# Shaping a minibinder against a Micrococcaceae tail assembly chaperone

This site on a Micrococcaceae tail assembly chaperone poses a problem of mixed chemistry. Its helices expose aromatic rings, methionines and aliphatic side chains beside serines and glutamines, so a binder must cover oily surface while leaving polar groups with hydrogen-bond partners.

Target sequence: MARAAAPKPKYLVVENVLKCQTPNGELSLPLTVKFGTVRKLMGGEEKTQFEEFEFFMSKIFSAANNKALDELDTADAAEILTEYSQALAARMSVSMGKSVGSADSSENTEGQ

Starting 82-residue minibinder: SEVRRKAEALYERAKRVAKKSPRAQRAYERIEEYYRQFERAVEEAESEEEAEIILEIMYFLLAFQLMFLKLLVFVDAQNNNN

In silico complex, binder last:
Amino acid sequence: MARAAAPKPKYLVVENVLKCQTPNGELSLPLTVKFGTVRKLMGGEEKTQFEEFEFFMSKIFSAANNKALDELDTADAAEILTEYSQALAARMSVSMGKSVGSADSSENTEGQ
Amino acid sequence: SEVRRKAEALYERAKRVAKKSPRAQRAYERIEEYYRQFERAVEEAESEEEAEIILEIMYFLLAFQLMFLKLLVFVDAQNNNN
């Protein structure tokens, strides 16, 4: 029985994956985004917010992950996606910051 | 540069959106920290090409974060509605 004995944090980054504890179980969202995907979002035709959302979700997350998100309450999904965007930004800023930029603020407590 | 101006505009918009709910404000505090880290990385870039790549990534992340920040505010507004 894993239920009571595993006080997992609600959000935890493990091996380039954001693990989210949800009412429907654990959701694992990949934090690896190909640069080609970034360029496609930056370039090309102007998109509505809905089109950008659909494009991102379809390119970044698997069909199973998208289904799991679709089955969550909207408030839970919004929180998860916000946390995901911040985890992604943290990871990319470390990648870009070289040795110095990885330092202090982004290593704050992970007690969430 | 044009990408820099676009990124600055998105940053200012995220700041305004964040004022609309406490959860959005807390999310914005982390967005601000990453924005400063990217600004520093742009200043420390060894070439204009490197700086432009960093700016493109910064713009992408801001656009992405703003989208979900707006969603968060929308949800909080619904909870405030009796």
């Amino acid at each position: 029985m894993a239920r009571a004995a595993a006080p997992k944090p609600k959000y935890l980054v493990v091996e380039n994956v954001l693990k989210c504890q949800t009412p429907n179980g654990e959701l694992s969202l990949p934090l690896t985004v190909k640069f080609g995907t970034v360029r496609k979002l930056m370039g090309g035709e102007e998109k509505t917010q809905f089109e950008e959302f659909e494009f991102f979700m379809s390119k970044i997350f698997s069909a199973a992950n998208n289904k799991a998100l679709d089955e969550l309450d909207t408030a839970d999904a919004a929180e998860i996606l916000t946390e995901y965007s911040q985890a992604l930004a943290a990871r990319m800023s470390v990648s870009m910051g070289k040795s110095v930029g990885s330092a202090d603020s982004s290593e704050n407590t992970e007690g969430q | 540069s044009e990408v820099r101006r676009k990124a600055e505009a998105l940053y200012e918009r995220a700041k305004r959106v964040a004022k609309k709910s406490p959860r959005a404000q807390r999310a914005y505090e982390r967005i601000e920290e990453y924005y400063r880290q990217f600004e520093r990385a742009v200043e420390e870039a060894e070439s204009e090409e490197e700086a432009e790549i960093i700016l493109e990534i910064m713009y992408f992340l801001l656009a992405f974060q703003l989208m979900f920040l707006k969603l968060l505010v929308f949800v909080d507004a619904q909870n405030n509605n009796n």

All structures and effects on binding here are computed, not measured. Each round changes the reference, meaning the best binder so far, and a change carries forward only if it improves on that reference.

## Round 1: p.Ile57Met

What does a flexible, unbranched side chain do at this position in binder helix 3? The modelled interaction stays about the same. Ile57 lies against target Phe35, Met92 and Met96. Methionine loses Phe35, while contacts gained elsewhere, including a hydrogen bond from binder Lys70 to target Gln49, may compensate.

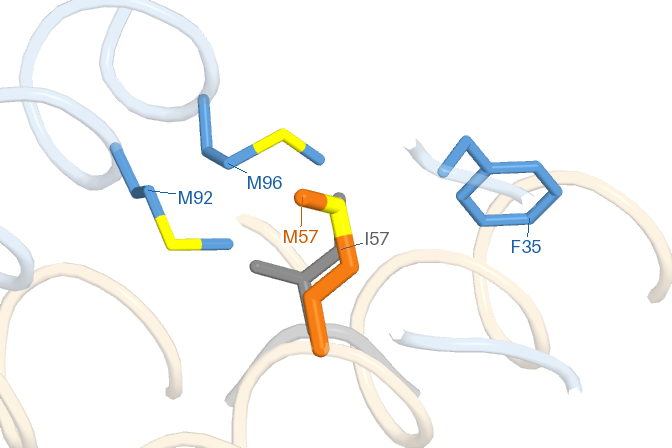
The p.Ile57Met change, with the old side chain gray, the new one orange, and target Phe35, Met92 and Met96 blue. Only one of the repeated predictions is pictured each time, with dashes for its possible hydrogen bonds; the discussion ignores those that don't recur across predictions.

## Round 2: p.Tyr34Asn

What if a ring in binder helix 2 becomes a small amide? Predicted affinity holds level. Tyrosine covers target Gln86, Ala89 and Ala90, whereas asparagine keeps Ala89 and hydrogen-bonds to Ser93, apparently an even trade.

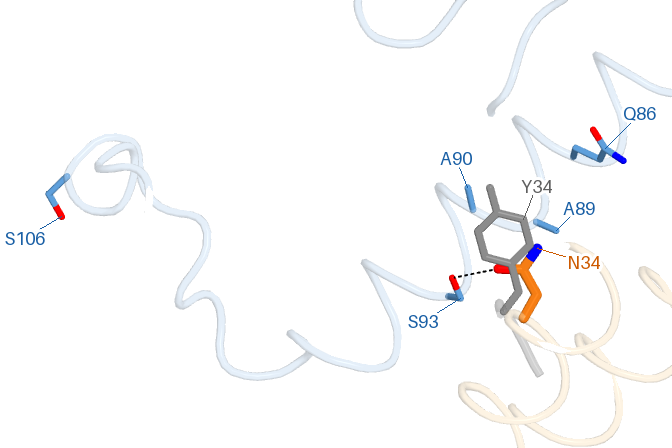
The p.Tyr34Asn change beside target Gln86, Ala89, Ala90 and Ser93.

## Round 3: p.Glu50Lys

Does reversing a charge early in helix 3 matter? It is expected to leave affinity much as it is. Glutamate has no steady partner and lysine only grazes target Ser99, suggesting a peripheral position.

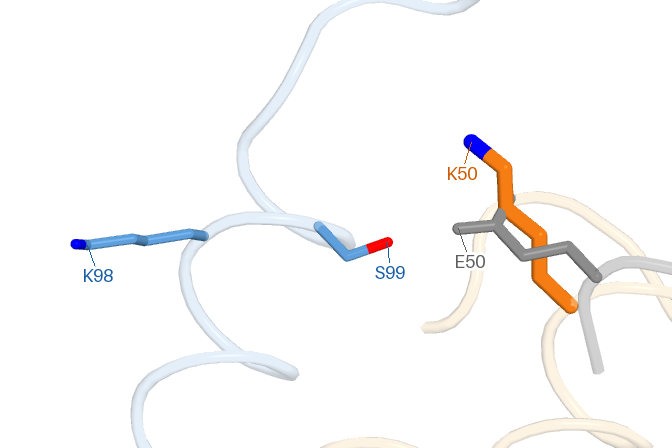
The p.Glu50Lys change near target Lys98 and Ser99.

## Round 4: p.Phe64Leu

How does leucine compare with phenylalanine midway along helix 3? The design is predicted to bind far more tightly and becomes the reference. The ring meets target Phe56, Tyr84, Ser85 and Leu88, while leucine meets Phe56, Ile60 and Ser85. New contacts also join binder Val3 to target Met42 and binder Phe60 to target Val33. The smaller hydrophobe may let the whole helix seat better.

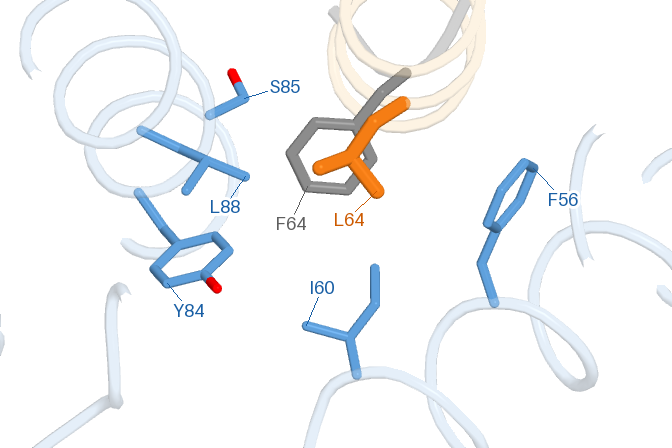
The p.Phe64Leu change among target Phe56, Ile60, Tyr84, Ser85 and Leu88.

## Round 5: p.Ile31Ala

What follows from trimming this helix 2 residue to a methyl group? Modelled binding hardly moves. Either side chain merely brushes target Gln86, and contacts elsewhere show both gains and losses.

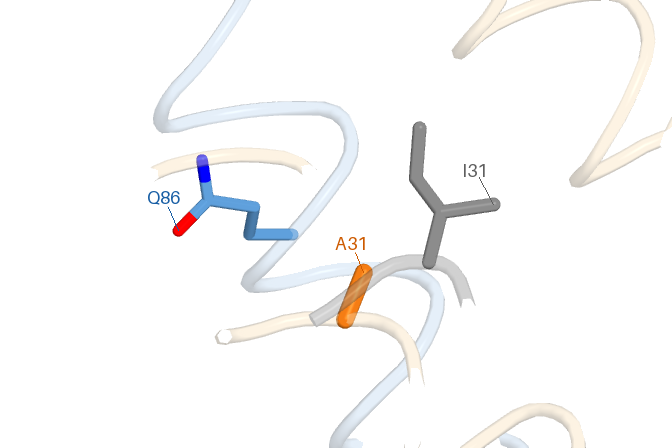
The p.Ile31Ala change near target Gln86.

## Round 6: p.Met67Ser

How does a short, polar residue fare further along helix 3? The modelled interaction gets much stronger, and Ser67 joins Leu64 in the reference. Methionine spans target Glu52, Phe53 and Phe56, but serine touches only Phe56. Meanwhile binder Tyr59 reaches target Leu41, and binder Phe60 reaches target Thr37. Removing bulk here plausibly improves the fit of neighboring residues.

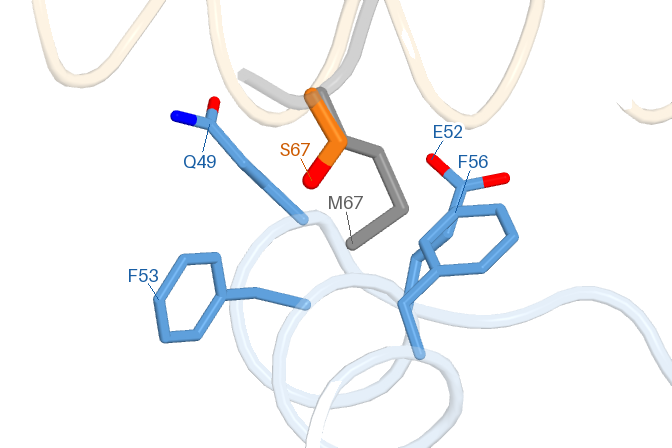
The p.Met67Ser change beside target Gln49, Glu52, Phe53 and Phe56.

## Round 7: p.Tyr34Asn

Does asparagine behave differently in the updated reference? Again, predicted affinity is essentially unchanged. It gives up target Ala90, retains Ala89 and forms the same hydrogen bond to Ser93.

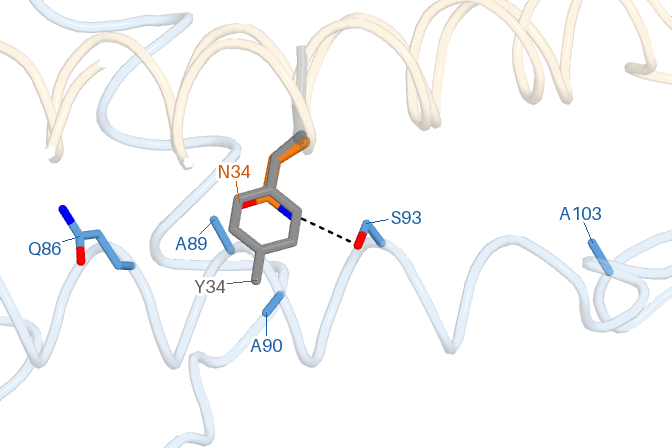
The p.Tyr34Asn change with target Ala89, Ala90 and Ser93.

## Round 8: p.Gln65Arg

What does a longer, positively charged side chain do in helix 3? It is expected to reduce affinity. Contact shifts from target Ser85 to Ala89, and the backbone of binder Ala27 loses its hydrogen bond to target Gln86, which may contribute to the cost.

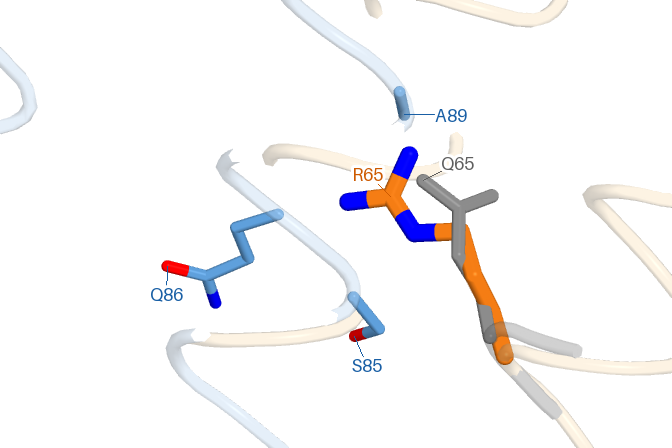
The p.Gln65Arg change beside target Ser85, Gln86 and Ala89.

## Round 9: p.Lys70Arg

Does the kind of positive group matter late in helix 3? The modelled interaction is about as strong as before. Both side chains rest against target Gln49, as befits a conservative swap.

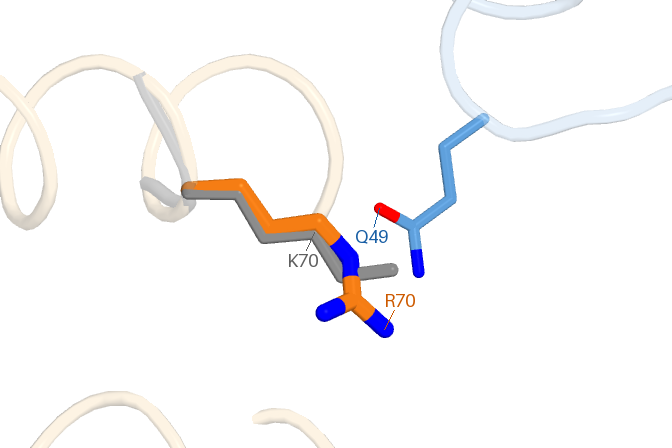
The p.Lys70Arg change next to target Gln49.

## Round 10: p.Tyr34Asn/p.Gln65Arg/p.Lys70Arg

What happens when these changes come together? The combination is predicted to bind more tightly, and all three enter the reference. Asn34 hydrogen-bonds to target Ser93 and now also to the backbone of Ala89. Binder Arg65 lies along target Ser85, Gln86 and Ala89, while binder Arg70 stays on target Gln49.

Some contacts disappear, including the hydrogen bond from binder Ala27, so that loss alone cannot explain round 8. None of the changes helps separately. Perhaps binder positions 34 and 65, which both face target Ala89, accommodate each other.

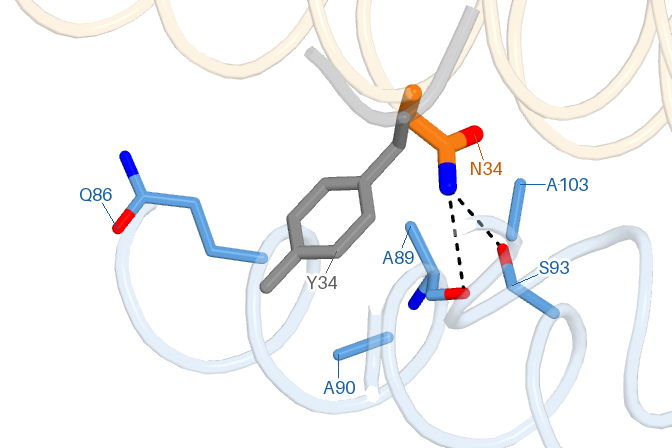
The p.Tyr34Asn part of the combination, with target Gln86, Ala89, Ala90 and Ser93.

## Round 11: p.Phe68Leu

How does leucine fare in place of another helix 3 phenylalanine? The modelled interaction gets weaker. Phe68 bridges target Phe53, Phe56, Met57 and Leu81, whereas leucine reaches only Leu81. This hydrophobic pocket seems to need the ring's reach.

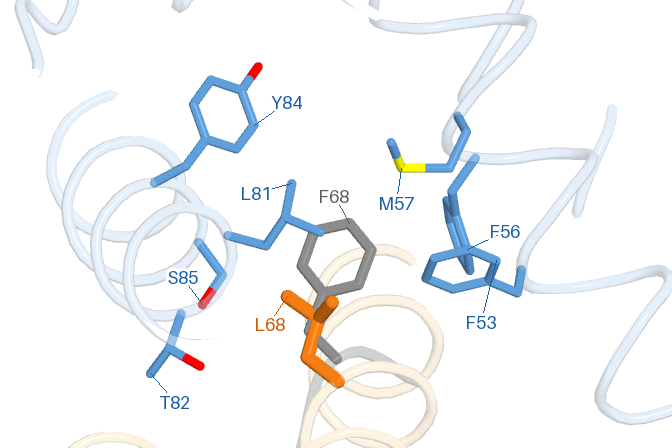
The p.Phe68Leu change among target Phe53, Phe56, Met57 and Leu81.

## Round 12: p.Gln37Ile/p.Ser67Trp/p.Leu72Val

What comes of isoleucine in helix 2 with tryptophan and valine in helix 3? The design is predicted to bind far more weakly. Ile37 keeps target Val100 and adds Ser93, and binder Val72, like leucine, only skims target Ala78 and Thr82. Binder Trp67 extends beyond target Phe56 to Gln49, Glu52 and Phe53, hydrogen-bonding to Glu52, yet binder Phe68 loses target Phe56. Crowding by tryptophan would agree with round 6, but its effect is not isolated here.

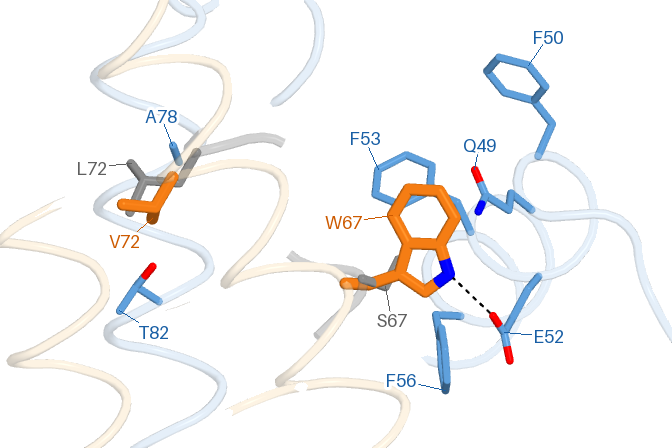
The p.Ser67Trp/p.Leu72Val changes with target Gln49, Glu52, Phe53, Phe56, Ala78 and Thr82.

## Round 13: p.Glu56Tyr

What if an acid in helix 3 becomes aromatic? Expected affinity stays level. Both residues lean on target Met42, and the ring finds no additional partner.

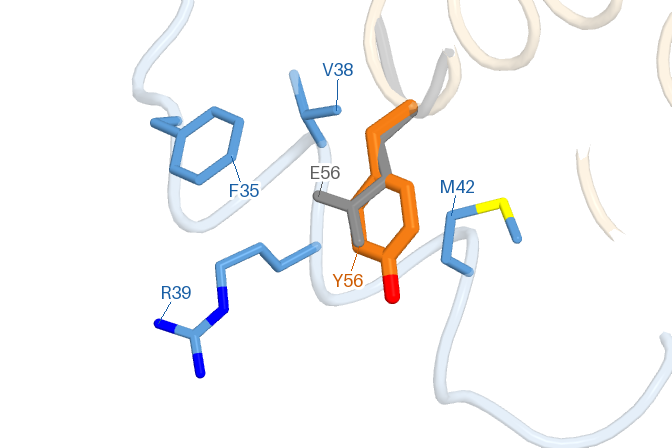
The p.Glu56Tyr change near target Phe35, Val38, Arg39 and Met42.

## Round 14: p.Leu64Ala

What does shrinking position 64 further do? The change is expected to reduce affinity. Alanine keeps target Phe56 but loses Ser85, and binder Phe68 slips off target Phe56. A methyl group probably leaves this space underfilled.

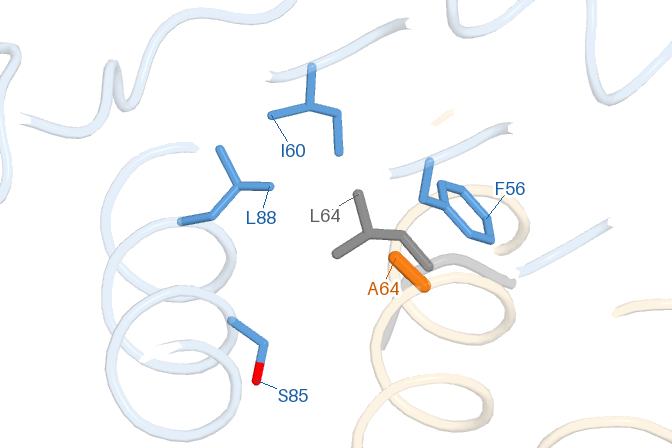
The p.Leu64Ala change among target Phe56, Ile60, Ser85 and Leu88.

## Round 15: p.Leu64Trp

And what does enlarging it do? The modelled interaction gets much weaker. Tryptophan adds target Phe61, Tyr84 and Leu88 to leucine's partners, but binder Tyr59, Phe60 and Ala63 lose target Leu41, Thr37 and Phe56, respectively. Like the original phenylalanine, it may make local contacts at the expense of the helix's overall fit.

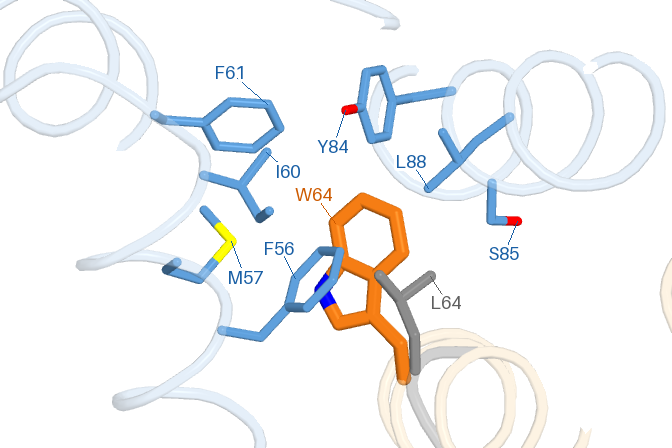
The p.Leu64Trp change among target Phe56, Phe61, Tyr84, Ser85 and Leu88.

## Round 16: p.Ile54Trp

How is tryptophan received earlier in helix 3? Predicted binding is little altered. Either residue touches target Met96, which gains binder Ala41 as a partner and loses binder Ile57, so the packing seems simply to be redistributed.

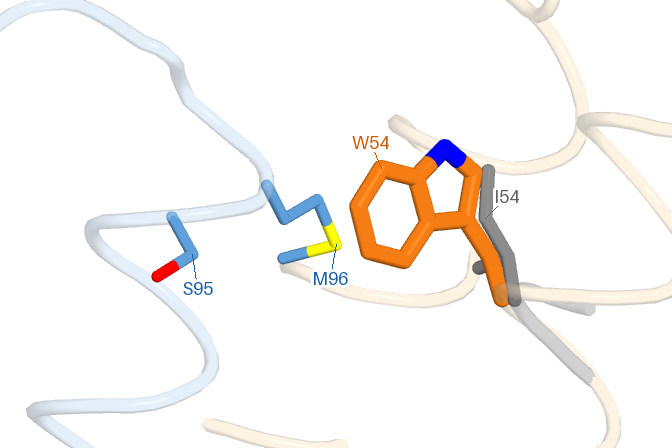
The p.Ile54Trp change beside target Ser95 and Met96.

## Round 17: p.Phe68Tyr

What does adding a hydroxyl to this ring do? It is expected to reduce affinity sharply. The complex cannot be modelled reliably, so the new contacts are unknown. Phenylalanine sits among target Phe53, Phe56, Met57 and Leu81, where a hydroxyl might clash or be buried without a partner.

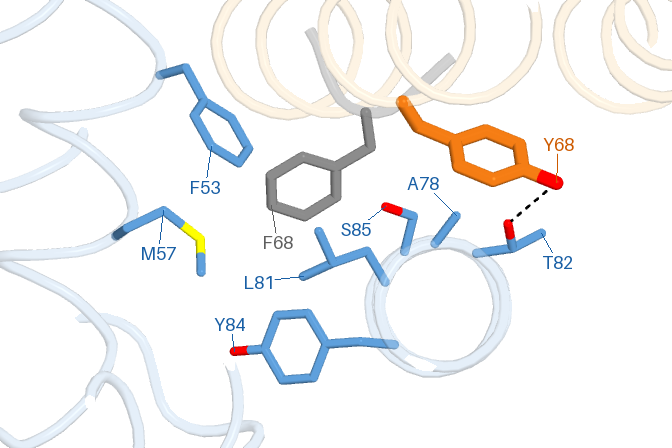
The p.Phe68Tyr change with target Phe53, Met57 and Leu81.

## Round 18: p.Phe60Leu

How does leucine compare with phenylalanine at position 60 of helix 3? The design is predicted to bind much more weakly, and its placement on the target becomes uncertain. Phe60 nestles among target Val33, Thr37, Val38, Leu41 and Phe56, a pocket that leucine is presumably too small to span.

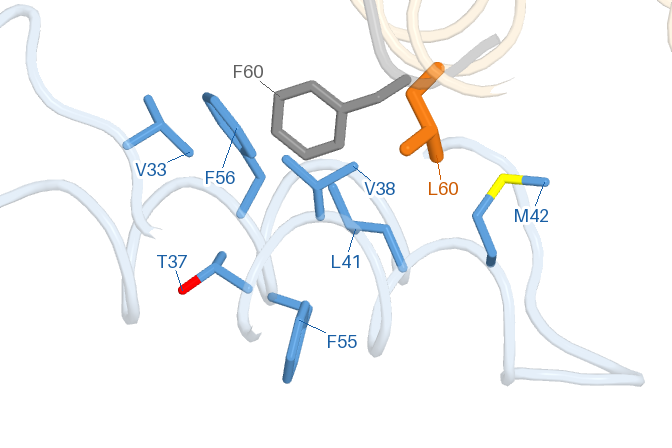
The p.Phe60Leu change with target Val33, Thr37, Val38, Leu41 and Phe56.

## The design with p.Tyr34Asn/p.Phe64Leu/p.Gln65Arg/p.Met67Ser/p.Lys70Arg

The reference from round 10 is the best overall. It has a confidently modelled interface and is predicted to bind far more tightly than the starting design.

Final sequence: SEVRRKAEALYERAKRVAKKSPRAQRAYERIEENYRQFERAVEEAESEEEAEIILEIMYFLLALRLSFLRLLVFVDAQNNNN

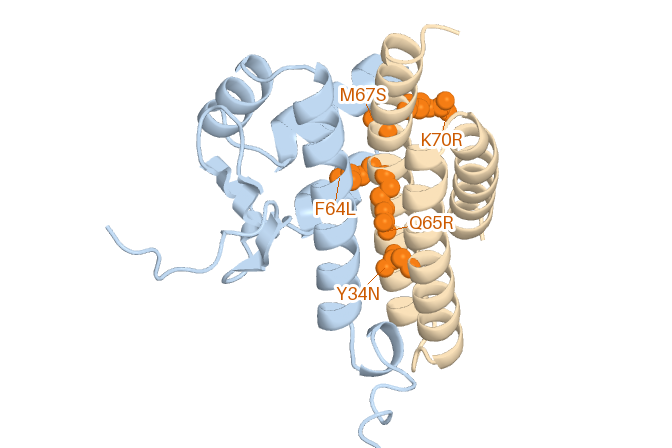
The final complex, with the target pale blue, the binder pale orange and side chains that differ from the start as orange spheres.

## What this target wants from a binder

The predictions favor a carefully sized hydrophobic face on binder helix 3. Phenylalanine suits positions 60 and 68, flanking a medium-sized leucine at 64, with a small serine at 67. Along the target's Ser85 to Ser93 stretch, they favor binder Asn34 and Arg65, introduced together with Arg70 near target Gln49. Binder positions 31, 50, 54, 56 and 57 tolerate the replacements tried without benefit.

The predictions argue against leucine at 60 or 68, tyrosine at 68, alanine or bulky rings at 64, Arg65 on its own, and probably large side chains at 67. On this surface, how well a residue lets its neighbors fit appears to matter more than how much of the target it touches itself.